# Editing a minibinder against MgrA

The binder covers a stretch of MgrA, an HTH-type transcriptional regulator from Bacillota, where hydrophobic side chains lie among charged helical residues and exposed strands. Its two helices meet one part of this surface, while its N-terminal loop runs along the strands. Structures and outcomes here are computed rather than measured, each effect coming from a comparison of predicted interfaces.

Target sequence: MNKQEKVENIIKYRKEINVLIHERYHSLSKKYGLSLEQFHLLIELEELMLEVEDKLIAPTVGDIAKNIKNSPNTVSERITRLENKGLVKRVRDGKDKRISRVFLTDEGEKLIEKMDKEANVKFLFDSLSKMGEEDLNNLFKGLSILIDKMKG

Starting binder, our initial lead: HRRREGKELVDNLDNEEMEELLAEFLEILKKRAEEIEEQIEEARKNGDGGDEEELEELFEELEKIWKQIRRVYAWMAIIARKKAEEEEEEEESE

A model of the two together, with the target as the first chain:
Amino acid sequence: MNKQEKVENIIKYRKEINVLIHERYHSLSKKYGLSLEQFHLLIELEELMLEVEDKLIAPTVGDIAKNIKNSPNTVSERITRLENKGLVKRVRDGKDKRISRVFLTDEGEKLIEKMDKEANVKFLFDSLSKMGEEDLNNLFKGLSILIDKMKG
Amino acid sequence: HRRREGKELVDNLDNEEMEELLAEFLEILKKRAEEIEEQIEEARKNGDGGDEEELEELFEELEKIWKQIRRVYAWMAIIARKKAEEEEEEEESE
Repeated sequence: MNKQEKVENIIKYRKEINVLIHERYHSLSKKYGLSLEQFHLLIELEELMLEVEDKLIAPTVGDIAKNIKNSPNTVSERITRLENKGLVKRVRDGKDKRISRVFLTDEGEKLIEKMDKEANVKFLFDSLSKMGEEDLNNLFKGLSILIDKMKG
Repeated sequence: HRRREGKELVDNLDNEEMEELLAEFLEILKKRAEEIEEQIEEARKNGDGGDEEELEELFEELEKIWKQIRRVYAWMAIIARKKAEEEEEEEESE
């Protein structure tokens, strides 16, 4: 296998790893009583909860709908179900009360952190721990070099 | 007024104000990430493995900063879409 084929395969492997982690999240969402769509909505919200100097920036229902390419009505219904579970909360916009901003509750944030730890950290840790020492050292060195090359 | 668990919700910035806030915050985060990366490199050069706790703390802090950077980029994409929509609406208005 030549250098170019190895590069192409490594790019493919990164995508396959993401699929495996996603499947793990799917299994965990069932454990916690969430549909896959509800779980993805929580992740989208978590990725948009931005704090700047004790101020919270949160998306509108419209922002979320455009991000996940779904209708605002469908998104609003999913938010309501998550709100009933205490995982998200709506707040009306200060300028336009017809617009709602949505944020994770502390409970929602903690649930995502727990699921991330179980799916990303623990699952990946357990998988890496099954590797032989020589193979793990080669992967470790290769990833360190790759990161340096990506930083420039 | 609007708060979530002790934090004030921002709901009164226009797209240009938000863009400026995001750009400024991004630069702060990038500088902090560079500082932490330099500390990690220095800790590795001292190289006896006895300071694994310091390295772990530095990696955790760096992960938090990269998470914040990802969030800033996500918001920049949202703001870019909103600005494009405003420009399209203005061109259609007479």

## Trial 1: R4→F

The R4→F variant is predicted to gain affinity and becomes the current lead. The arginine, in the binder's N-terminal loop, touches target L56 and F103, hydrogen-bonds to the L104 backbone and forms salt bridges with D106 and E109. Phenylalanine gives up those polar links and lies against target K89, V91, F103 and T105. Covering this largely nonpolar strand surface is probably worth more than exposed ion pairs.

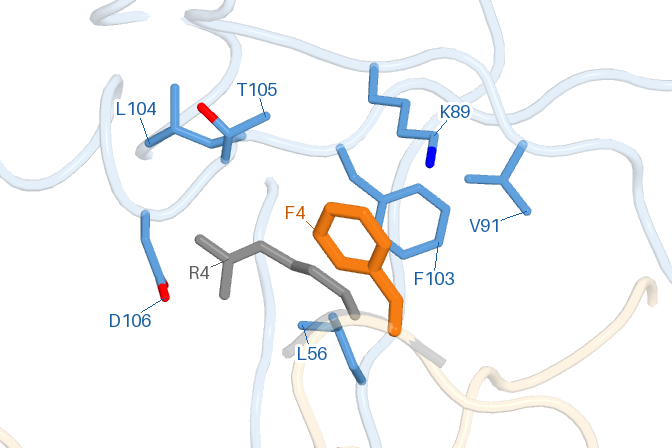
R4→F near target V91, F103 and D106, with the old side chain gray, the new one orange and target residues blue. Here and below, any dashes link polar atoms that lie close in one sampled model; the text counts only contacts that most of the models share.

## Trial 2: F4→M

F4→M may make the binder less potent than the current lead, so phenylalanine stays. Methionine reaches only target F103, and the neighboring binder E5 loses contact with target T105 and D106. Hydrophobicity alone seems insufficient; a broad, rigid ring probably fits better.

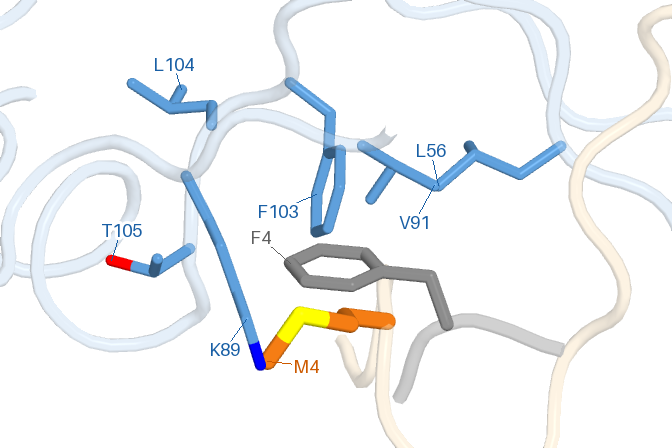
F4→M beside target K89, V91, F103 and T105.

## Trial 3: D51→A

The model says D51→A leaves the interface essentially intact, and the current lead stands. This binder loop position makes no lasting target contact as either residue, which would explain its indifference to charge.

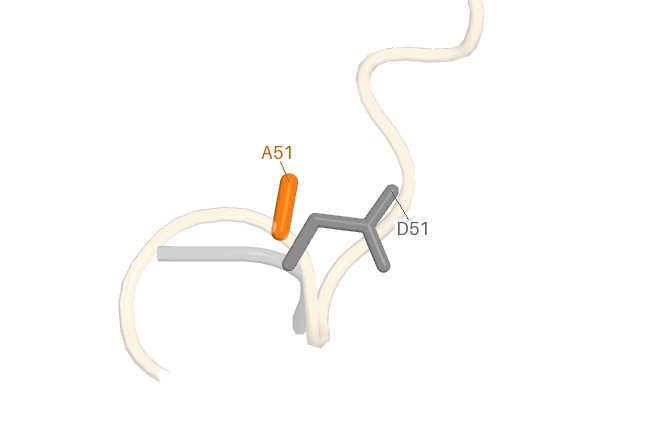
D51→A, with the old binder overlaid on the new pose and no target residue near enough to draw.

## Trial 4: K82→I

With K82→I installed, we expect an equivalent binder, and the edit is not kept. In the second helix, a salt bridge to target D63 gives way to nonpolar contact with target K66. Either the ion pair contributes little or the new packing compensates.

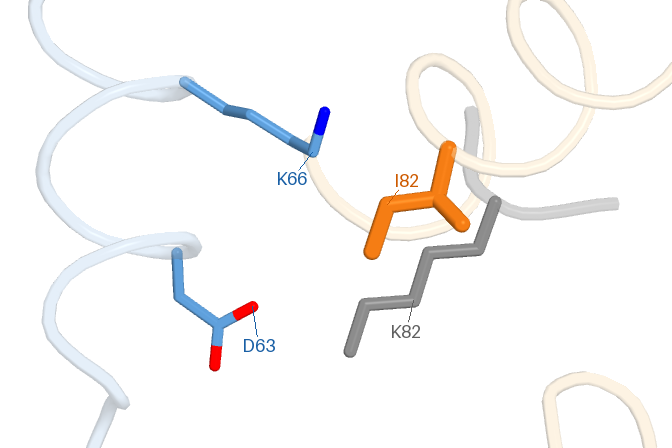
K82→I alongside target D63 and K66.

## Trial 5: W75→V

For W75→V, the computed verdict on binding is unfavorable, and the edit is dropped. The tryptophan projects from the second helix across target L48, L50, I57, A58 and P59, and hydrogen-bonds to the L48 backbone. Valine retains only the packing with L48. It is apparently too small to fill the site, and its side chain cannot donate a hydrogen bond.

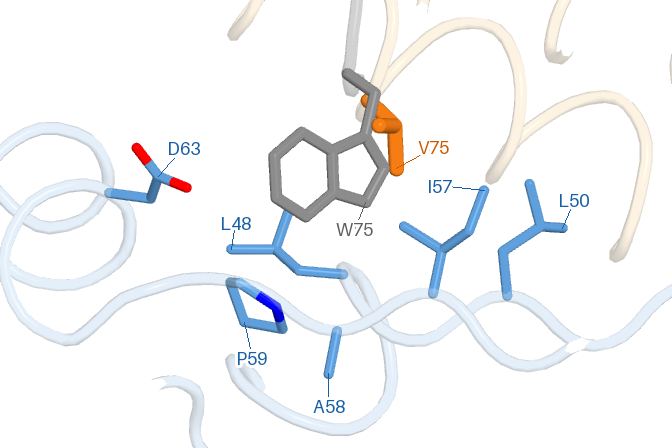
W75→V among target L48, L50, I57, A58 and P59.

## Trial 6: E8→P

The E8→P variant should roughly match the current lead in predicted affinity, and is not adopted. This loop glutamate pairs its backbone with target D54 and L56, while its charge sits awkwardly near D54. Proline, lacking an amide hydrogen, loses the D54 bond but keeps the one to L56, removes the repulsion and rests against D54 and K55. These effects may cancel.

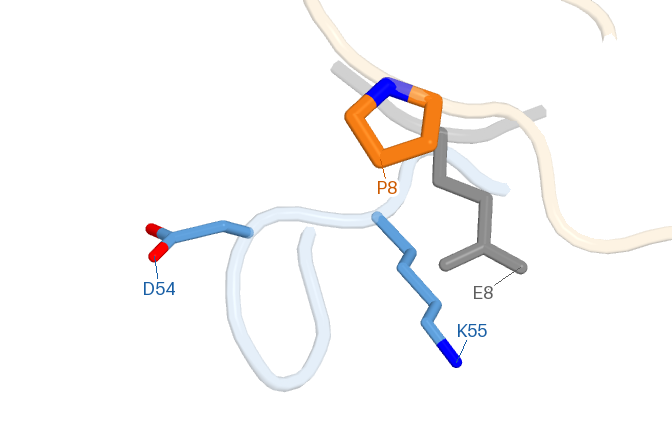
E8→P next to target D54 and K55.

## Trial 7: G6→K

G6→K is expected to reduce potency and is set aside. The loop glycine only grazes target D54, and lysine finds no stable partner. Meanwhile, binder F4 loses contact with target V91 and F103. Perhaps the loop needs glycine's backbone freedom to seat that ring.

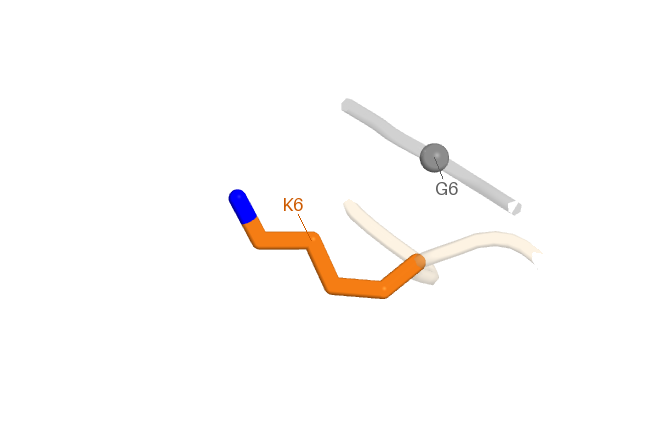
G6→K, with no target residue close enough to show.

## Trial 8: E8→A/M18→V/W75→R

The model has E8→A/M18→V/W75→R greatly weakening the interface, so none is carried forward. Alanine preserves the loop's backbone pairing, but valine in the first helix loses methionine's contact with target I57. Arginine trades tryptophan's hydrophobic packing for a salt bridge to target D63 and a hydrogen bond to the A58 backbone, and approaches the similarly charged R101. Trial 5 makes position 75 the main suspect, though the edits are not separated.

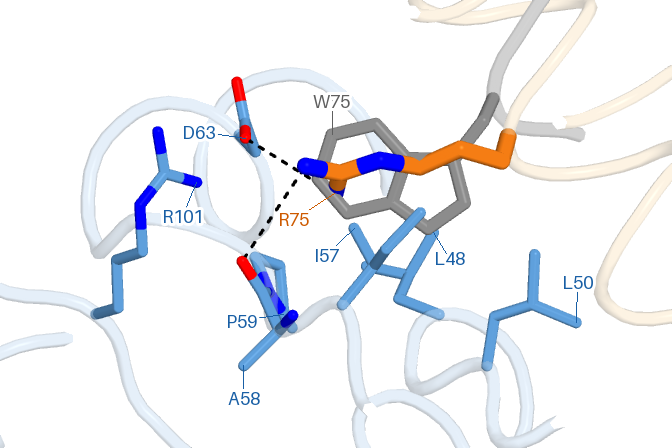
W75→R with target L48, L50, I57, D63 and R101.

## Trial 9: R2→M/G6→A/R71→P

With R2→M/G6→A/R71→P, the prediction is an inferior binder, and the current lead stays. Methionine loses the hydrogen bond to target R92's backbone, and alanine makes no consistent contact. In the second helix, R71 forms a salt bridge with target E46, hydrogen-bonds to the E46 and M49 backbones, and lies along E47 and L50. Proline keeps only the L50 contact and may also distort the helix. Any of these edits could contribute.

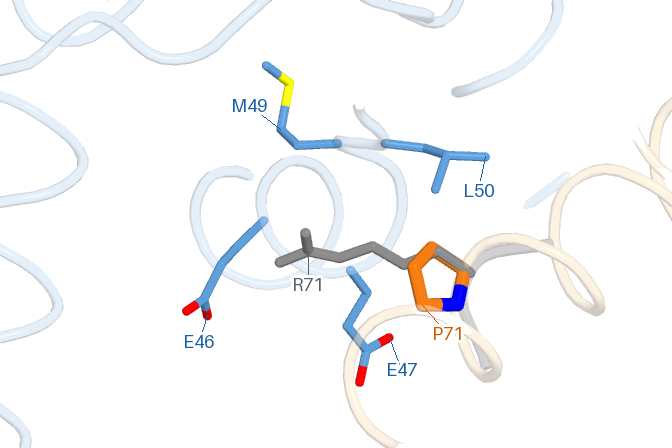
R71→P facing target E46, E47, M49 and L50.

## Trial 10: W75→D

The modelled verdict on W75→D is strongly unfavorable, and tryptophan stays. Aspartate merely brushes target L50, giving up the other packing and the L48 hydrogen bond. A short, charged side chain likely leaves this hydrophobic site unfilled and is costly to shield from water.

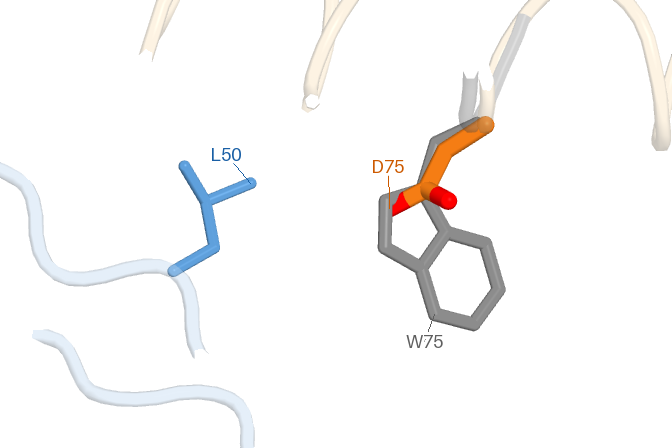
W75→D near target L50, with the old binder overlaid on the new pose.

## Trial 11: L21→S/K67→R/R70→V

The L21→S/K67→R/R70→V variant is predicted to lose a great deal of affinity and is discarded. The second helix loses its salt bridges from K67 to target E46 and from R70 to target E47, even though position 67 stays positive. In the first helix, serine abandons leucine's light touch on target I57, and nearby binder F25 slips off target L50 and K55. Both lost charge pairing and looser packing could matter.

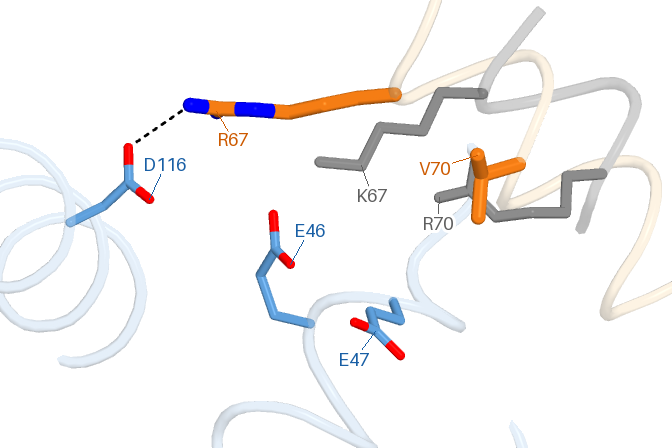
K67→R and R70→V with target E46, E47 and D116.

## Trial 12: R71→D/K82→M/E85→D

R71→D/K82→M/E85→D is predicted to make the binder less potent and is not retained. D71 touches only target L50 and brings negative charge toward the acidic E46 and E47. M82 loses the salt bridge to target D63, while D85 preserves the one to target K66. Since trial 4 tolerates losing K82, position 71 is the likelier cause.

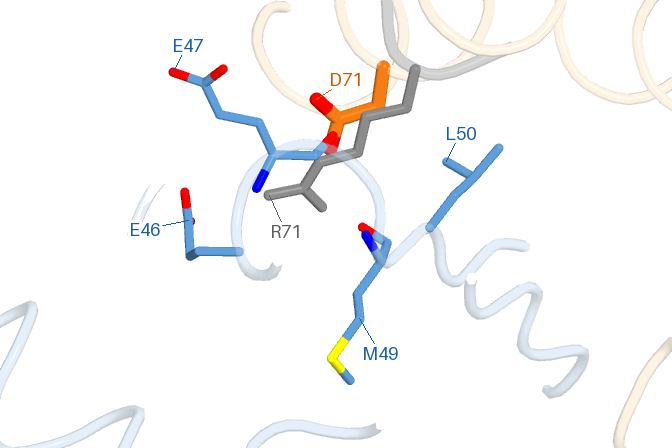
R71→D opposite target E46, E47, M49 and L50.

## Trial 13: E5→F/R44→K/R71→L

In the model, E5→F/R44→K/R71→L weakens the interface, leaving the current lead in place. F5 relieves the repulsion with target D106 but loses the hydrogen bond to its backbone and most of the local packing. K44, in the first helix, no longer crowds target K151. L71 lies against target E47 and L50 without arginine's polar bonds. The lost bonds plausibly outweigh the relief, though no edit is isolated.

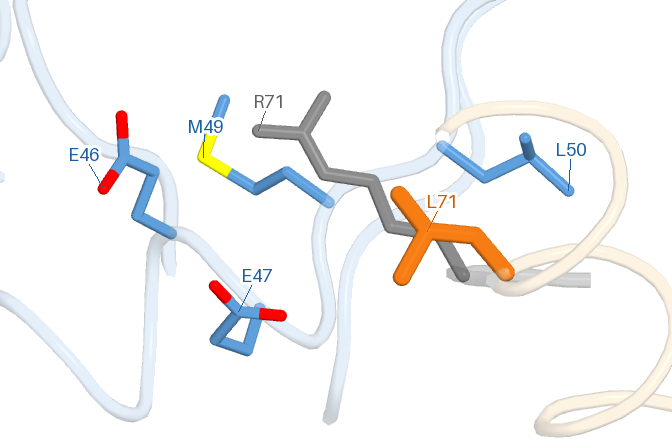
R71→L beside target E46, E47, M49 and L50.

## Trial 14: W75→M

With W75→M installed, we expect a poorer binder, so the edit is dropped. Methionine reaches target L50 and I57 but misses L48, A58 and P59. Like valine, it offers nonpolar surface without the indole's breadth or hydrogen-bond donor, which this site appears to reward.

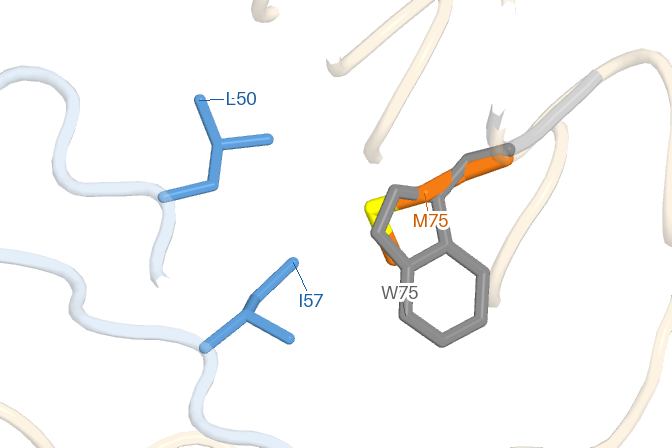
W75→M by target L50 and I57, with the old binder overlaid on the new pose.

## Trial 15: D11→E/K31→A/R71→K

For D11→E/K31→A/R71→K, the computed binding verdict is favorable, and all three edits enter the current lead. In the loop, E11 loses aspartate's contacts with target G94 and K95 and remains near the like-charged D93. Position 31, in the first helix, has no regular target partner before or after. K71 reproduces arginine's salt bridge, hydrogen bonds and packing. These contacts do not explain the gain, and no single edit can claim it.

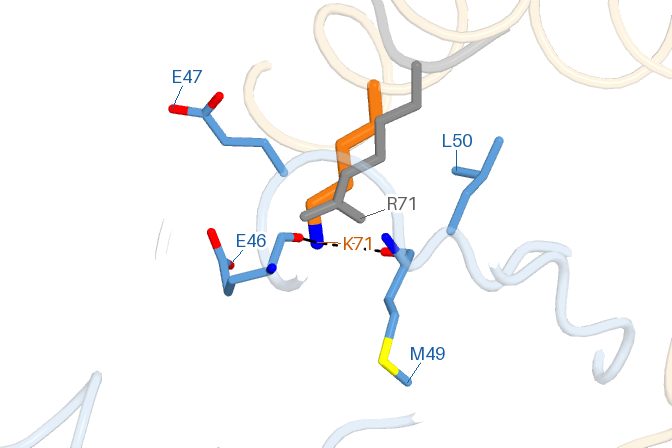
R71→K against target E46, E47, M49 and L50.

## Trial 16: K71→H

The K71→H variant is predicted to keep about the same affinity, so lysine stays. Histidine loses the salt bridge and hydrogen bond to target E46, but holds the bond to the M49 backbone and the packing with E46, E47 and L50. Proline, aspartate and leucine all lack that M49 bond, suggesting that a well-placed donor matters more here than a full positive charge.

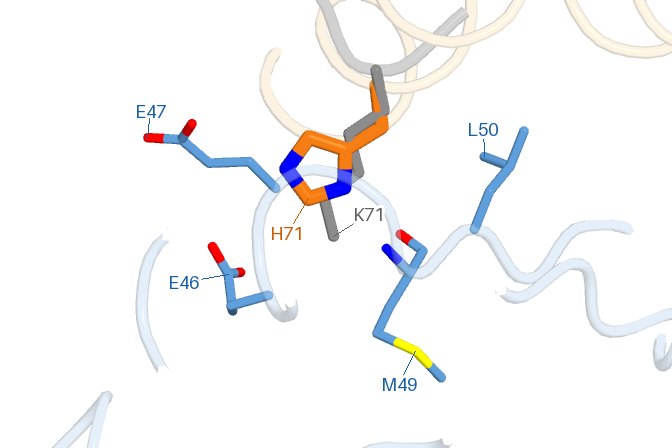
K71→H with target E46, E47, M49 and L50.

## Trial 17: R2→E/F25→A/E85→Q

R2→E/F25→A/E85→Q is expected to lower potency and is not taken forward. Binder F25 spans target L50, V52, K55 and I57 from the first helix, whereas alanine reaches only V52. E2 loses the hydrogen bond to target R92's backbone, and Q85 loses the salt bridge to target K66. Uncovering hydrophobic surface is a plausible cause, but the polar losses may share the blame.

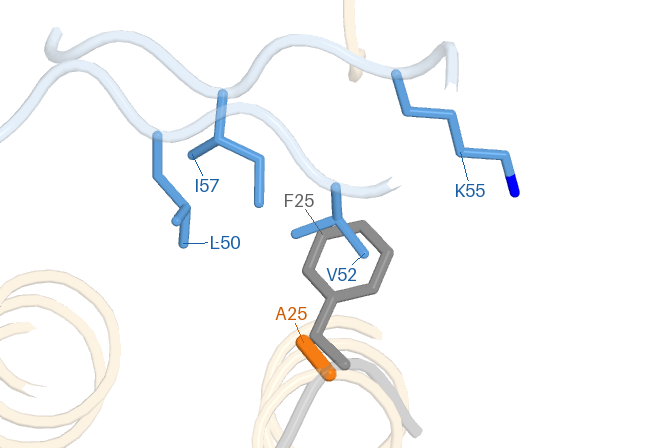
F25→A over target L50, V52, K55 and I57.

## Trial 18: K45→A

The model says K45→A leaves the interface about as strong, and the current lead is unchanged. Neither side chain at this first-helix position engages the target steadily, consistent with the neutral result.

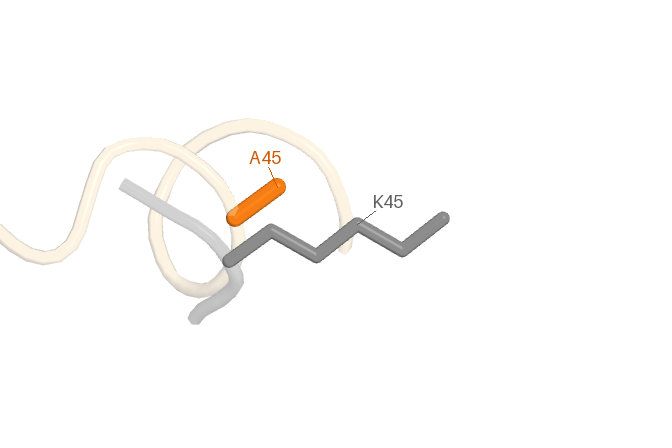
K45→A, with the old binder overlaid on the new pose and no target residue within drawing range.

## The final design

The best design comes from trial 15 and carries R4→F/D11→E/K31→A/R71→K. Its interface is confidently modelled, and it is predicted to bind better than the start.

Final sequence: HRRFEGKELVENLDNEEMEELLAEFLEILKARAEEIEEQIEEARKNGDGGDEEELEELFEELEKIWKQIRKVYAWMAIIARKKAEEEEEEEESE

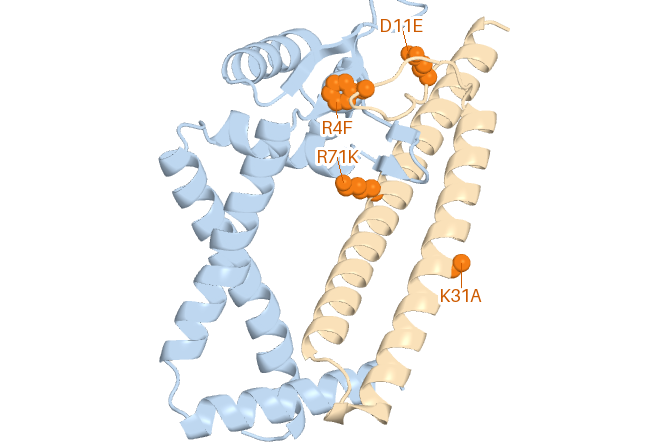
The final complex, with the target pale blue, the binder pale orange and side chains that differ from the start as orange spheres.

## What MgrA wants from a binder

The predictions favor aromatic side chains on the target's nonpolar patches. The clearest case is binder W75, covering target L48, L50 and I57 and hydrogen-bonding to the L48 backbone; smaller or charged replacements are best avoided. Binder position 4 prefers phenylalanine to arginine or methionine beside target F103. Binder F25 also looks worth keeping, although it is only replaced alongside other edits.

Around that core, the predictions favor lysine, arginine or histidine at binder position 71, donating to target M49's backbone. Combined edits argue more tentatively against proline, aspartate or leucine there, and for keeping binder K67 and R70 opposite the acidic E46 and E47. The N-terminal loop, whose backbone pairs with target L56, seems best left with glycine at position 6. Binder positions 8, 45, 51 and 82 tolerate the single edits tried, with no predicted gain.